User: The target is a cyclophilin TM1367-like domain-containing protein from Archaea.

Target sequence: MFKFCVEVQSMTKKENEQNVAPGKEFVFKLPSGIVVGKAKNLREFKEIVKVAPLDSVVYHAKGKHFGAWLKMLGQPQLASELGRLQINDDAIARTLVLRAVSK

Starting minibinder: DNEGEMIEYKATNEKYEIEIYVLYAKVNGKKYIELTVIIEDKDGNLYPGMVVIDVTDADDKDKIVRENAKKLFAEAAKKAGLTEEVDIDELLSQ

Structure prediction before any mutation:
């Protein structure tokens, strides 16, 4: 017998509003190097992950690019969680990143 | 509906954890649902499925989610060896 549980992650939930210094934003790129977004804080990071091209999310997740930036942002627990992600199926990369950062 | 909202539906027993993620997104004036089903077994193996659907002009987004979740679940369950019946409609109606 399965037990059911539901959780909703709202955009209006209070987020850490700490910004990185100007010029230290996380730059979301396609593998080609084309910039598709920039995040100065955790709220913007989550919003961009939700809408960025999947190839950009895959690129950064497999390249382990999020961890150093999240540490600089003051989010070492999130940095560790993202560093442990195993992306065995590119199609779910966005979901795995959002699952980790939206707990 | 709720742009930027992600809803997680979870069903768990002693053998498997089933996760369904519904992400509502708006990109360039178009509305999308990214629907992901993940089955995790006791060993930590993941059996995923995902589809992105343009729902800009959809009459019934909930029906689209239910129909596609059942399809994704059936495919993932086959790969995971999950043979127990799961009422996906009940899970999504939580």
């Amino acid at each position: 017998m399965f037990k059911f549980c539901v959780e909703v992650q709202s955009m209006t939930k209070k987020e850490n509003e700490q910004n990185v210094a100007p010029g230290k934003e996380f730059v979301f790129k396609l593998p080609s190097g084309i910039v598709v977004g920039k995040a100065k804080n955790l709220r913007e990071f989550k919003e961009i992950v939700k809408v960025a091209p999947l190839d950009s999310v895959v690129y950064h997740a497999k390249g382990k690019h999020f961890g150093a930036w999240l540490k600089m942002l003051g989010q070492p627990q999130l940095a560790s969680e993202l560093g442990r992600l195993q992306i065995n199926d590119d199609a779910i990369a966005r979901t795995l990143v959002l699952r980790a950062v939206s707990k | 509906d709720n742009e930027g909202e992600m809803i997680e539906y979870k069903a768990t027993n002693e053998k498997y954890e089933i996760e369904i993620y519904v992400l509502y997104a708006k990109v360039n004036g178009k509305k999308y649902i990214e629907l992901t089903v993940i089955i995790e077994d006791k060993d930590g193996n993941l059996y995923p499925g995902m589809v992105v659907i343009d729902v800009t002009d959809a009459d019934d987004k909930d029906k689209i989610v239910r129909e596609n979740a059942k399809k994704l679940f059936a495919e993932a369950a086959k790969k995971a060896g999950l043979t127990e019946e799961v009422d996906i409609d009940e899970l999504l109606s939580q």

Every structure and outcome here comes from a model's prediction of the interface, and none from a lab measurement.

The first trial combines G4T and Y21Q. Binder Gly4 makes a backbone hydrogen bond to target Lys50, and Tyr21 lies against target Thr95 and Arg99. What happens?

Model: The pair is predicted to be neutral, so the starting design remains the current lead. The binder shifts: Thr4 hydrogen-bonds to the backbone of target Val51 and touches Val51 and Pro53, while Gln21 hydrogen-bonds to target Thr95. Binder Glu19 loses its salt bridge to target Arg99. Gains and losses may roughly cancel.

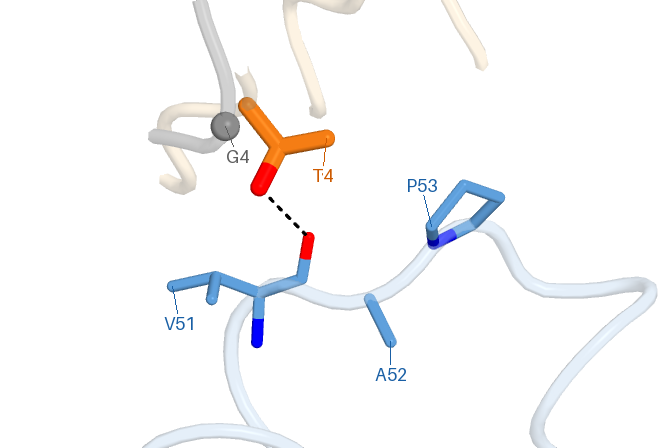
G4T near target Val51, Ala52 and Pro53, with the old binder overlaid on the new pose, the old side chain gray, the new one orange and the target blue. The close-ups each come from a single predicted structure, whose polar contacts are dashed; a bond that most other predictions lack is treated as absent in the text.

User: What about T36Y with L91V? Binder Thr36 sits against target Ile92 and Thr95, hydrogen-bonding to the latter, and Leu91 touches target Phe4.

Model: Computed binding goes down sharply, and the model finds no reliable placement for the binder. Tyrosine may be too bulky for a strand position so close to the target's helix, though the smaller Val91 could also contribute.

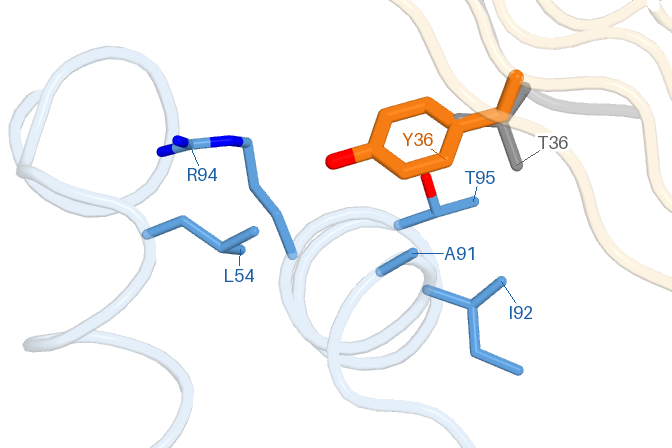
T36Y with target Ala91, Ile92, Arg94 and Thr95.

User: Next come M6H and L82F. Binder Met6 pairs its backbone with target Gln9 and rests against Gln9 and Leu98. Leu82, in a loop, only grazes target Phe2.

Model: These are predicted to be strongly beneficial, and the variant becomes the current lead. His6 keeps the methionine's contacts, and Phe82 now packs against target Phe2. Binder Glu40 gains a salt bridge to target Arg99, and Asn2 and Val86 reach target Val51 and Phe4, while Glu5 and Ile38 lose some packing. The aromatic contact and added charge pair are plausible reasons, but neither substitution can be credited alone.

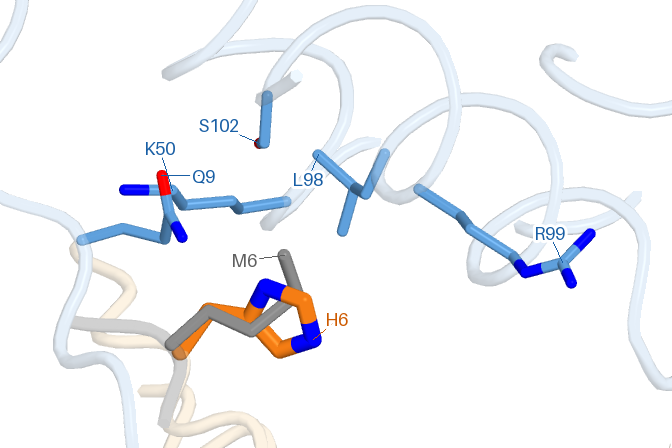
M6H with target Gln9, Lys50, Leu98 and Arg99.

User: How do I7V and E19R fare? Binder Ile7 touches target Val8, and Glu19 forms a salt bridge with target Arg99.

Model: They are predicted to be highly deleterious, leaving the binding mode uncertain. The likelier cause is Arg19, which puts a positive charge where an acid faced the target's arginine. Shortening Ile7 may add to the loss.

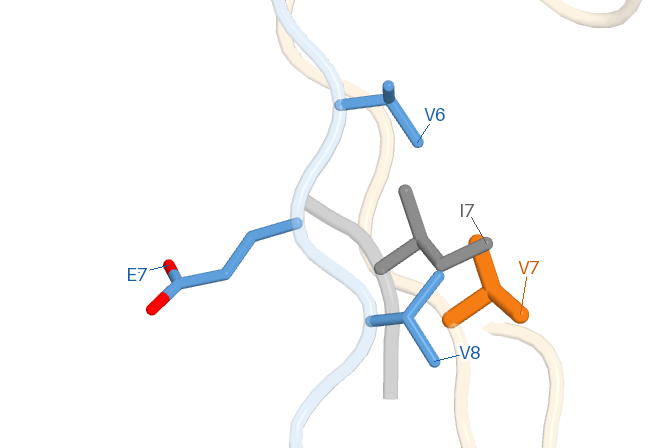
I7V beside target Val6, Glu7 and Val8.

User: And E17Q with L23I? Binder Glu17 is only marginally in contact with target Arg99, while Leu23 leans on target Lys50.

Model: There is a large drop in computed binding. Gln17 still just brushes Arg99, but Ile23 touches target Arg94 in place of Lys50. Isoleucine branches closer to the backbone than leucine, which may spoil the fit against the lysine's hydrocarbon stem. Losing an acid near Arg99 could also matter.

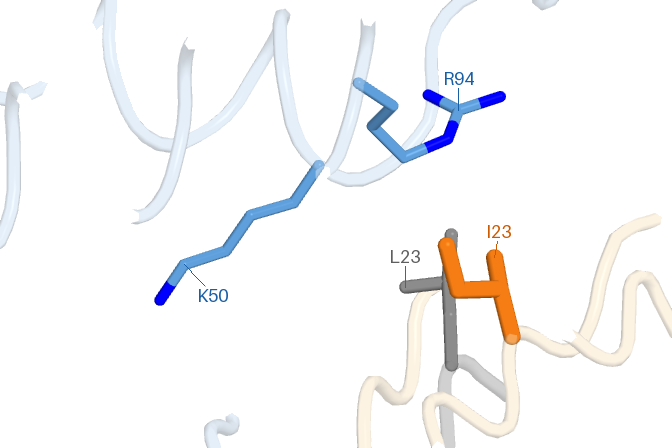
L23I with target Lys50 and Arg94.

User: The next trial is T36H with E90M. Binder Thr36 has its packing on target Ile92 and Thr95 and its hydrogen bond to Thr95. Glu90 touches target Phe4.

Model: Computed binding falls steeply, with no dependable pose. Histidine can hydrogen-bond, but like tyrosine it brings a ring to a site that seems sized for threonine. The part played by Met90 is unresolved.

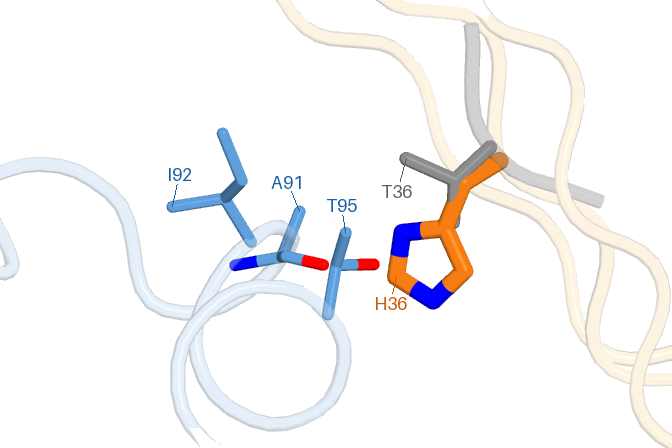
T36H with target Ala91, Ile92 and Thr95.

User: What do E17P and P48S do? Binder Glu17 skims target Arg99, and Pro48 rests on target Ile92.

Model: This combination is predicted to be beneficial and becomes the current lead. Pro17 has no stable contact with the target, and Ser48 stays on Ile92. The pose shifts so that binder Met50 also reaches Ile92, while Asn13, Val86 and Gln94 lose contacts with target Phe2, Phe4 and Val6. Replacing a proline may let that strand settle better beside the target's loop, though the contacts do not clearly explain the gain.

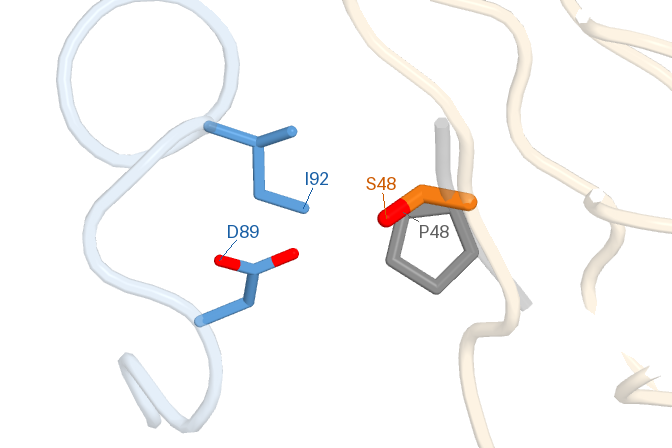
P48S near target Asp89 and Ile92.

User: Now take E3A and L23V. Binder Glu3 lightly touches target Val51, and Leu23 lies on target Lys50.

Model: The predicted effect is severely deleterious. The binder adopts a different pose, with Val23 on target Val51 and Ala3 making no lasting contact. Valine is shorter than leucine and branches like isoleucine, so it may be unable to hold the same position at Lys50.

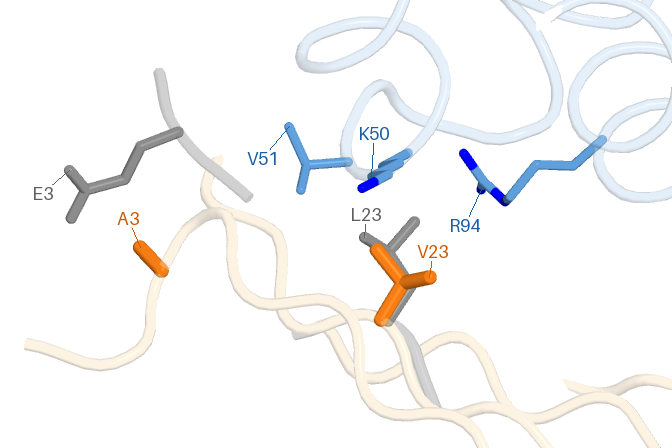
L23V and E3A near target Lys50, Val51 and Arg94, with the old binder overlaid on the new pose.

User: What about E19L with E40D? Both binder glutamates form salt bridges with target Arg99.

Model: Computed binding goes far down, and the model cannot settle on a pose. Leucine removes one charge, and aspartate holds the other on a shorter arm, so both links to Arg99 are probably weakened at once.

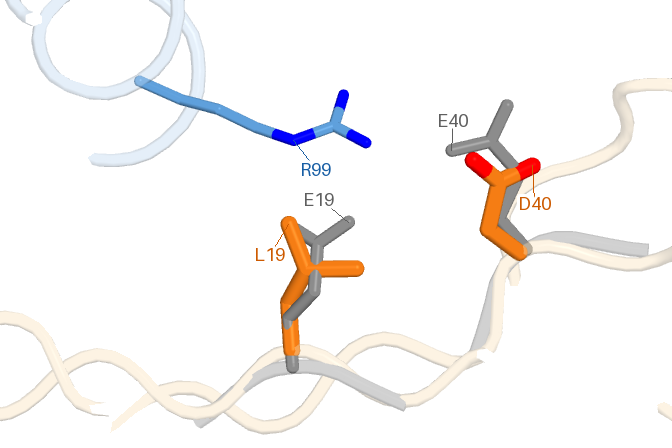
E19L and E40D around target Arg99, with the variant overlaid on the earlier design's pose.

User: Suppose L23I comes with I38V. Binder Leu23 contacts target Lys50, and Ile38 sits at the fringe of target Thr95 and Leu96.

Model: That is predicted to be very deleterious. Ile23 again moves to target Arg94, and Val38 grazes only Thr95. As the pose shifts, binder Asn2 and Val27 leave target Val51, and His6 leaves target Leu98. Seeing the same switch with a different partner substitution casts more suspicion on Ile23.

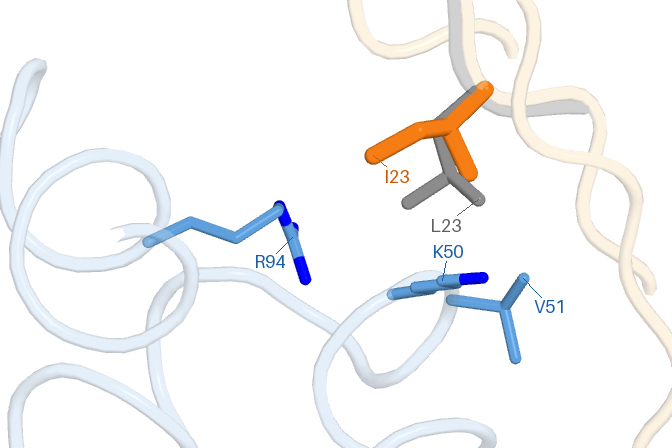
L23I near target Lys50, Val51 and Arg94, with the old binder overlaid on the new pose.

User: Next are E19K and E34D. Binder Glu19 pairs with target Arg99, and Glu34 with target Arg94, both through salt bridges.

Model: Computed binding goes down heavily, and no convincing complex emerges. Lys19 would be expected to repel Arg99, and Asp34 may fall short of Arg94. Either could account for the result.

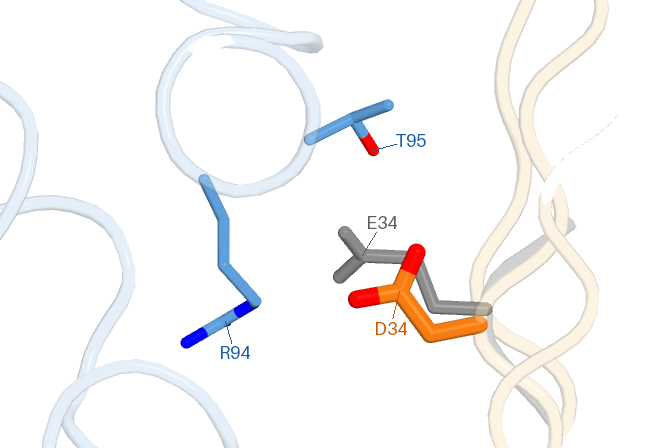
E34D near target Arg94 and Thr95, with the variant overlaid on the earlier design's pose.

User: How about L23F and E40K? Binder Leu23 packs against target Lys50, and Glu40 has a salt bridge to target Arg99.

Model: The prediction is strongly deleterious, with the binder's position left in doubt. Lys40 reverses a charge facing the arginine, and the phenylalanine ring may crowd the space that leucine fills.

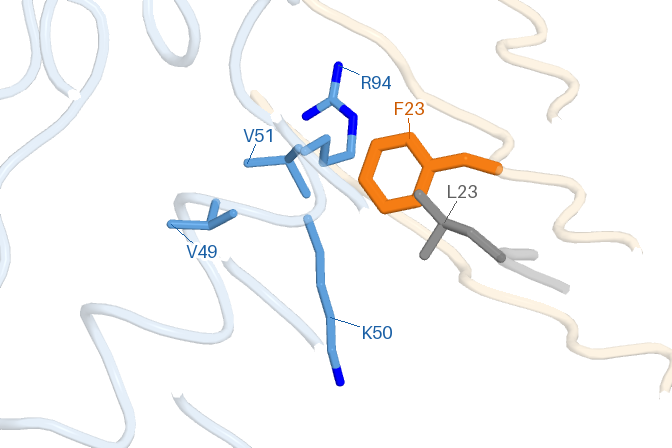
L23F with target Val49, Lys50, Val51 and Arg94.

User: What happens with G4S and E5K? Binder Gly4 now only brushes target Glu47, Lys50 and Val51, and Glu5 just reaches Lys50.

Model: Computed binding drops a long way. Neither new residue keeps a consistent contact, and the binder shifts. Its Tyr21 gains target Arg94 but loses Thr95 and a hydrogen bond to Arg99, and His6 loses target Leu98, despite new contacts for Leu23 and Glu34. Threonine at position 4 was tolerated in the first trial, so repulsion between binder Lys5 and target Lys50 is the more tempting explanation, though that trial had a different background.

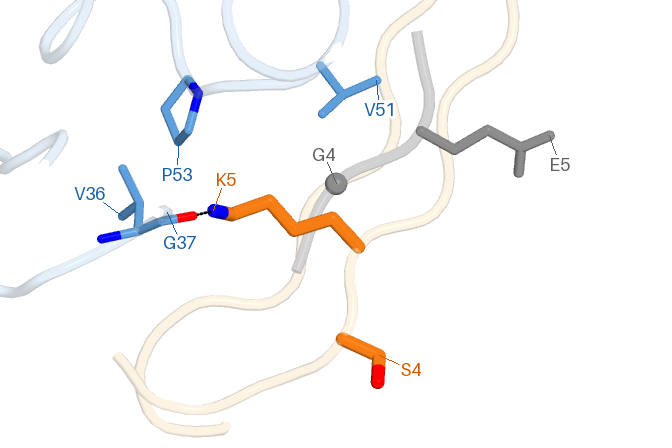
G4S and E5K near target Val36, Gly37, Val51 and Pro53, with the old binder overlaid on the new pose.

User: And E5I with M50Q? Binder Glu5 is at the edge of target Lys50, and Met50 covers target Ala91 and Ile92.

Model: These are predicted to be markedly deleterious. Ile5 has no regular contact, while Gln50 hydrogen-bonds to the Ala91 backbone and stays on Ile92. The pose moves, taking binder His6 off target Leu98 and Val27 off target Val51. A polar amide may suit this nonpolar patch less than methionine does. Both variants at position 5 also remove an acid near target Lys50, which could matter.

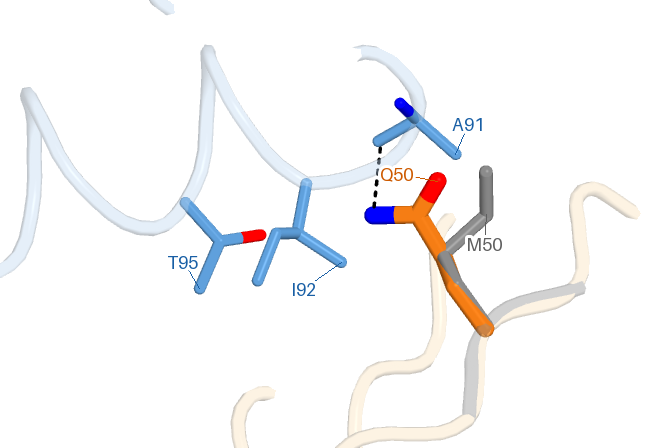
M50Q near target Ala91, Ile92 and Thr95, with the old binder overlaid on the new pose.

User: Another trial joins L23I to V27I. Binder Leu23 rests on target Lys50, and Val27 on target Val51.

Model: Computed binding goes down by a wide margin. In a shifted pose, Ile27 keeps Val51, whereas Ile23 trades Lys50 for target Arg94 and Leu98. Since Ile27 preserves its contact, the recurring displacement at position 23 is the likelier cause.

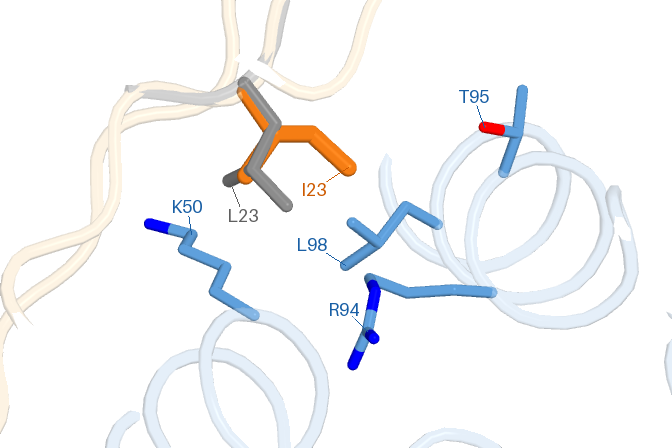
L23I near target Lys50, Arg94, Thr95 and Leu98, with the old binder overlaid on the new pose.

User: What of Y21L and L46I? Binder Tyr21 lies across target Thr95 and Arg99 and hydrogen-bonds to Arg99. Leu46 makes slight contact with target Leu96 and Arg99.

Model: A large deleterious effect is predicted, and no pose is trustworthy. Leucine offers neither the tyrosine's flat ring nor its hydroxyl. Glutamine, tolerated here in the first trial, could at least hydrogen-bond to Thr95, so a suitable polar group may be important.

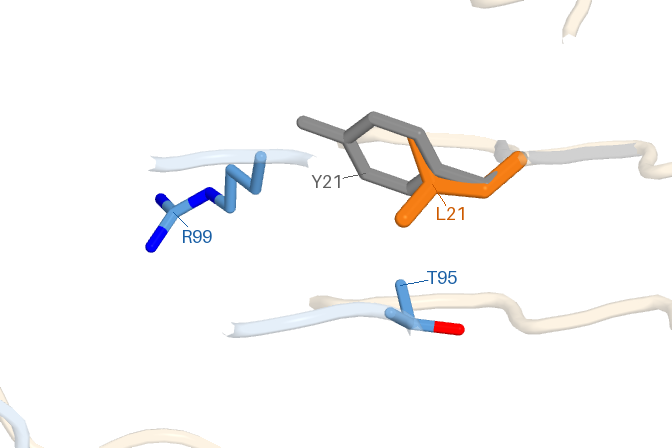
Y21L near target Thr95 and Arg99, with the variant overlaid on the earlier design's pose.

User: Then Y21K with L23K? Binder Tyr21 engages target Thr95 and Arg99, and Leu23 engages target Lys50.

Model: Computed binding plunges, and the model has no firm placement for the binder. Two new positive charges would face a surface already carrying Lys50, Arg94 and Arg99, so repulsion probably compounds the lost packing.

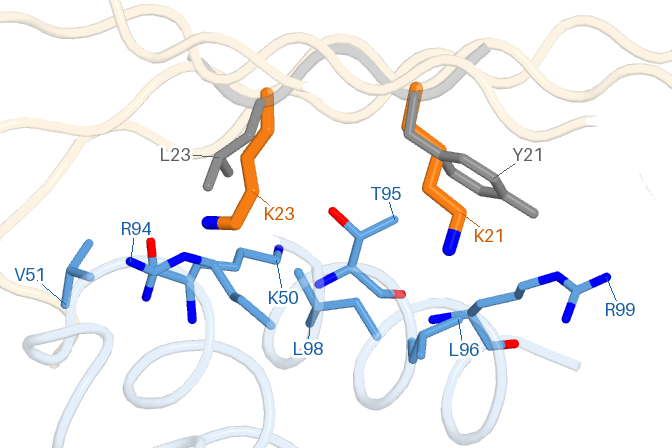
L23K and Y21K near target Lys50, Arg94, Thr95 and Arg99, with the variant overlaid on the earlier design's pose.

User: How do E34Q and S48Q turn out? Binder Glu34 makes a salt bridge with target Arg94, and Ser48 touches target Ile92.

Model: They are predicted to be highly deleterious, again without a well-defined pose. Gln34 keeps glutamate's length but lacks its charge. Gln48 is also longer than the proline and serine that fit beside Ile92, so crowding is another possibility.

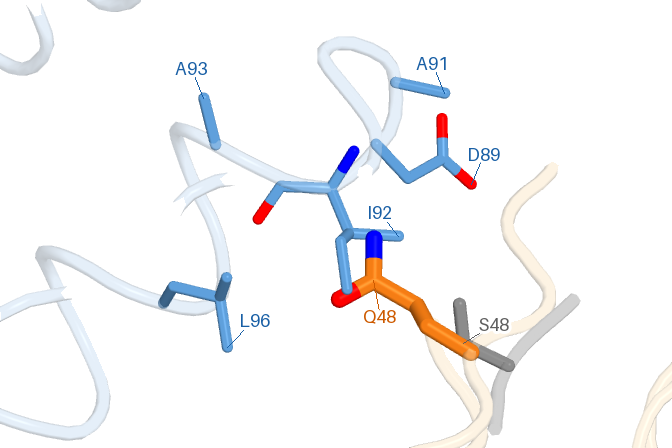
S48Q near target Asp89, Ala91, Ile92 and Leu96, with the variant overlaid on the earlier design's pose.

User: What about E3D with L46E? Binder Glu3 grazes target Val51, and Leu46 grazes target Leu96 and Arg99.

Model: Computed binding goes down greatly. Asp3 holds no stable contact, and Glu46 forms a salt bridge with Arg99. But the pose shifts, and Arg99 loses its salt bridge to binder Glu40 and its hydrogen bond to Tyr21, while binder Asn2 leaves target Val51. The new acid seems to compete with the arginine's existing partners.

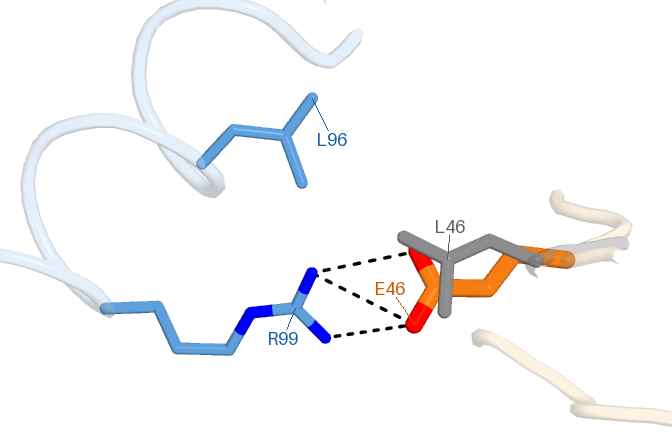
L46E with target Leu96 and Arg99.

User: Which design is best overall, and what does this target want from a binder?

Model: The best is the current lead, carrying M6H, L82F, E17P and P48S. Its computed binding is far above the starting design's, and its interface is predicted with confidence.

Final sequence: DNEGEHIEYKATNEKYPIEIYVLYAKVNGKKYIELTVIIEDKDGNLYSGMVVIDVTDADDKDKIVRENAKKLFAEAAKKAGFTEEVDIDELLSQ

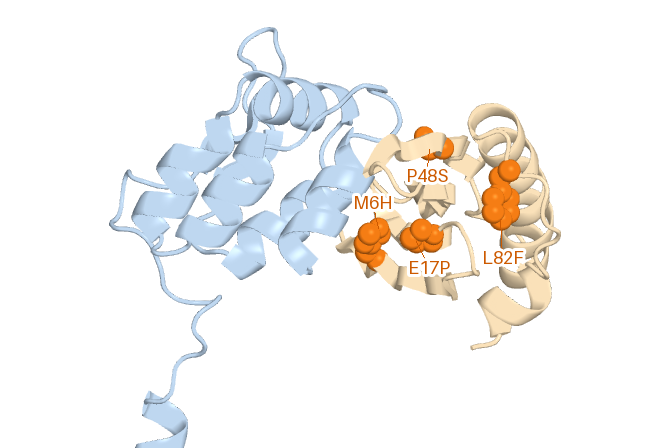
The whole final complex, with the target pale blue, the binder pale orange and the side chains that differ from the start as orange spheres.

The predictions favor a binder sheet that meets the target's positively charged helical surface with well-placed acids: Glu19 and Glu40 for target Arg99, and Glu34 for target Arg94. Between them, binder Tyr21 supplies a ring and hydrogen bond at target Thr95 and Arg99, and the small Thr36 fits against target Ile92 and Thr95.

On one flank, they favor leucine at binder position 23 against target Lys50, with Val27 and Asn2 on target Val51 and His6 on target Leu98. On the other, they favor a small residue at binder position 48 and nonpolar Met50 over the target's loop at Ala91 and Ile92.

The predictions disfavor positive charges facing the target's arginines and lysine, shortened or neutralized salt-bridge acids, rings at binder position 36, replacements for Leu23 even as similar as isoleucine, and an extra acid competing for target Arg99. Because every trial changes two residues, these preferences are inferences, firmest where a pattern recurs, as at binder positions 19, 23 and 36.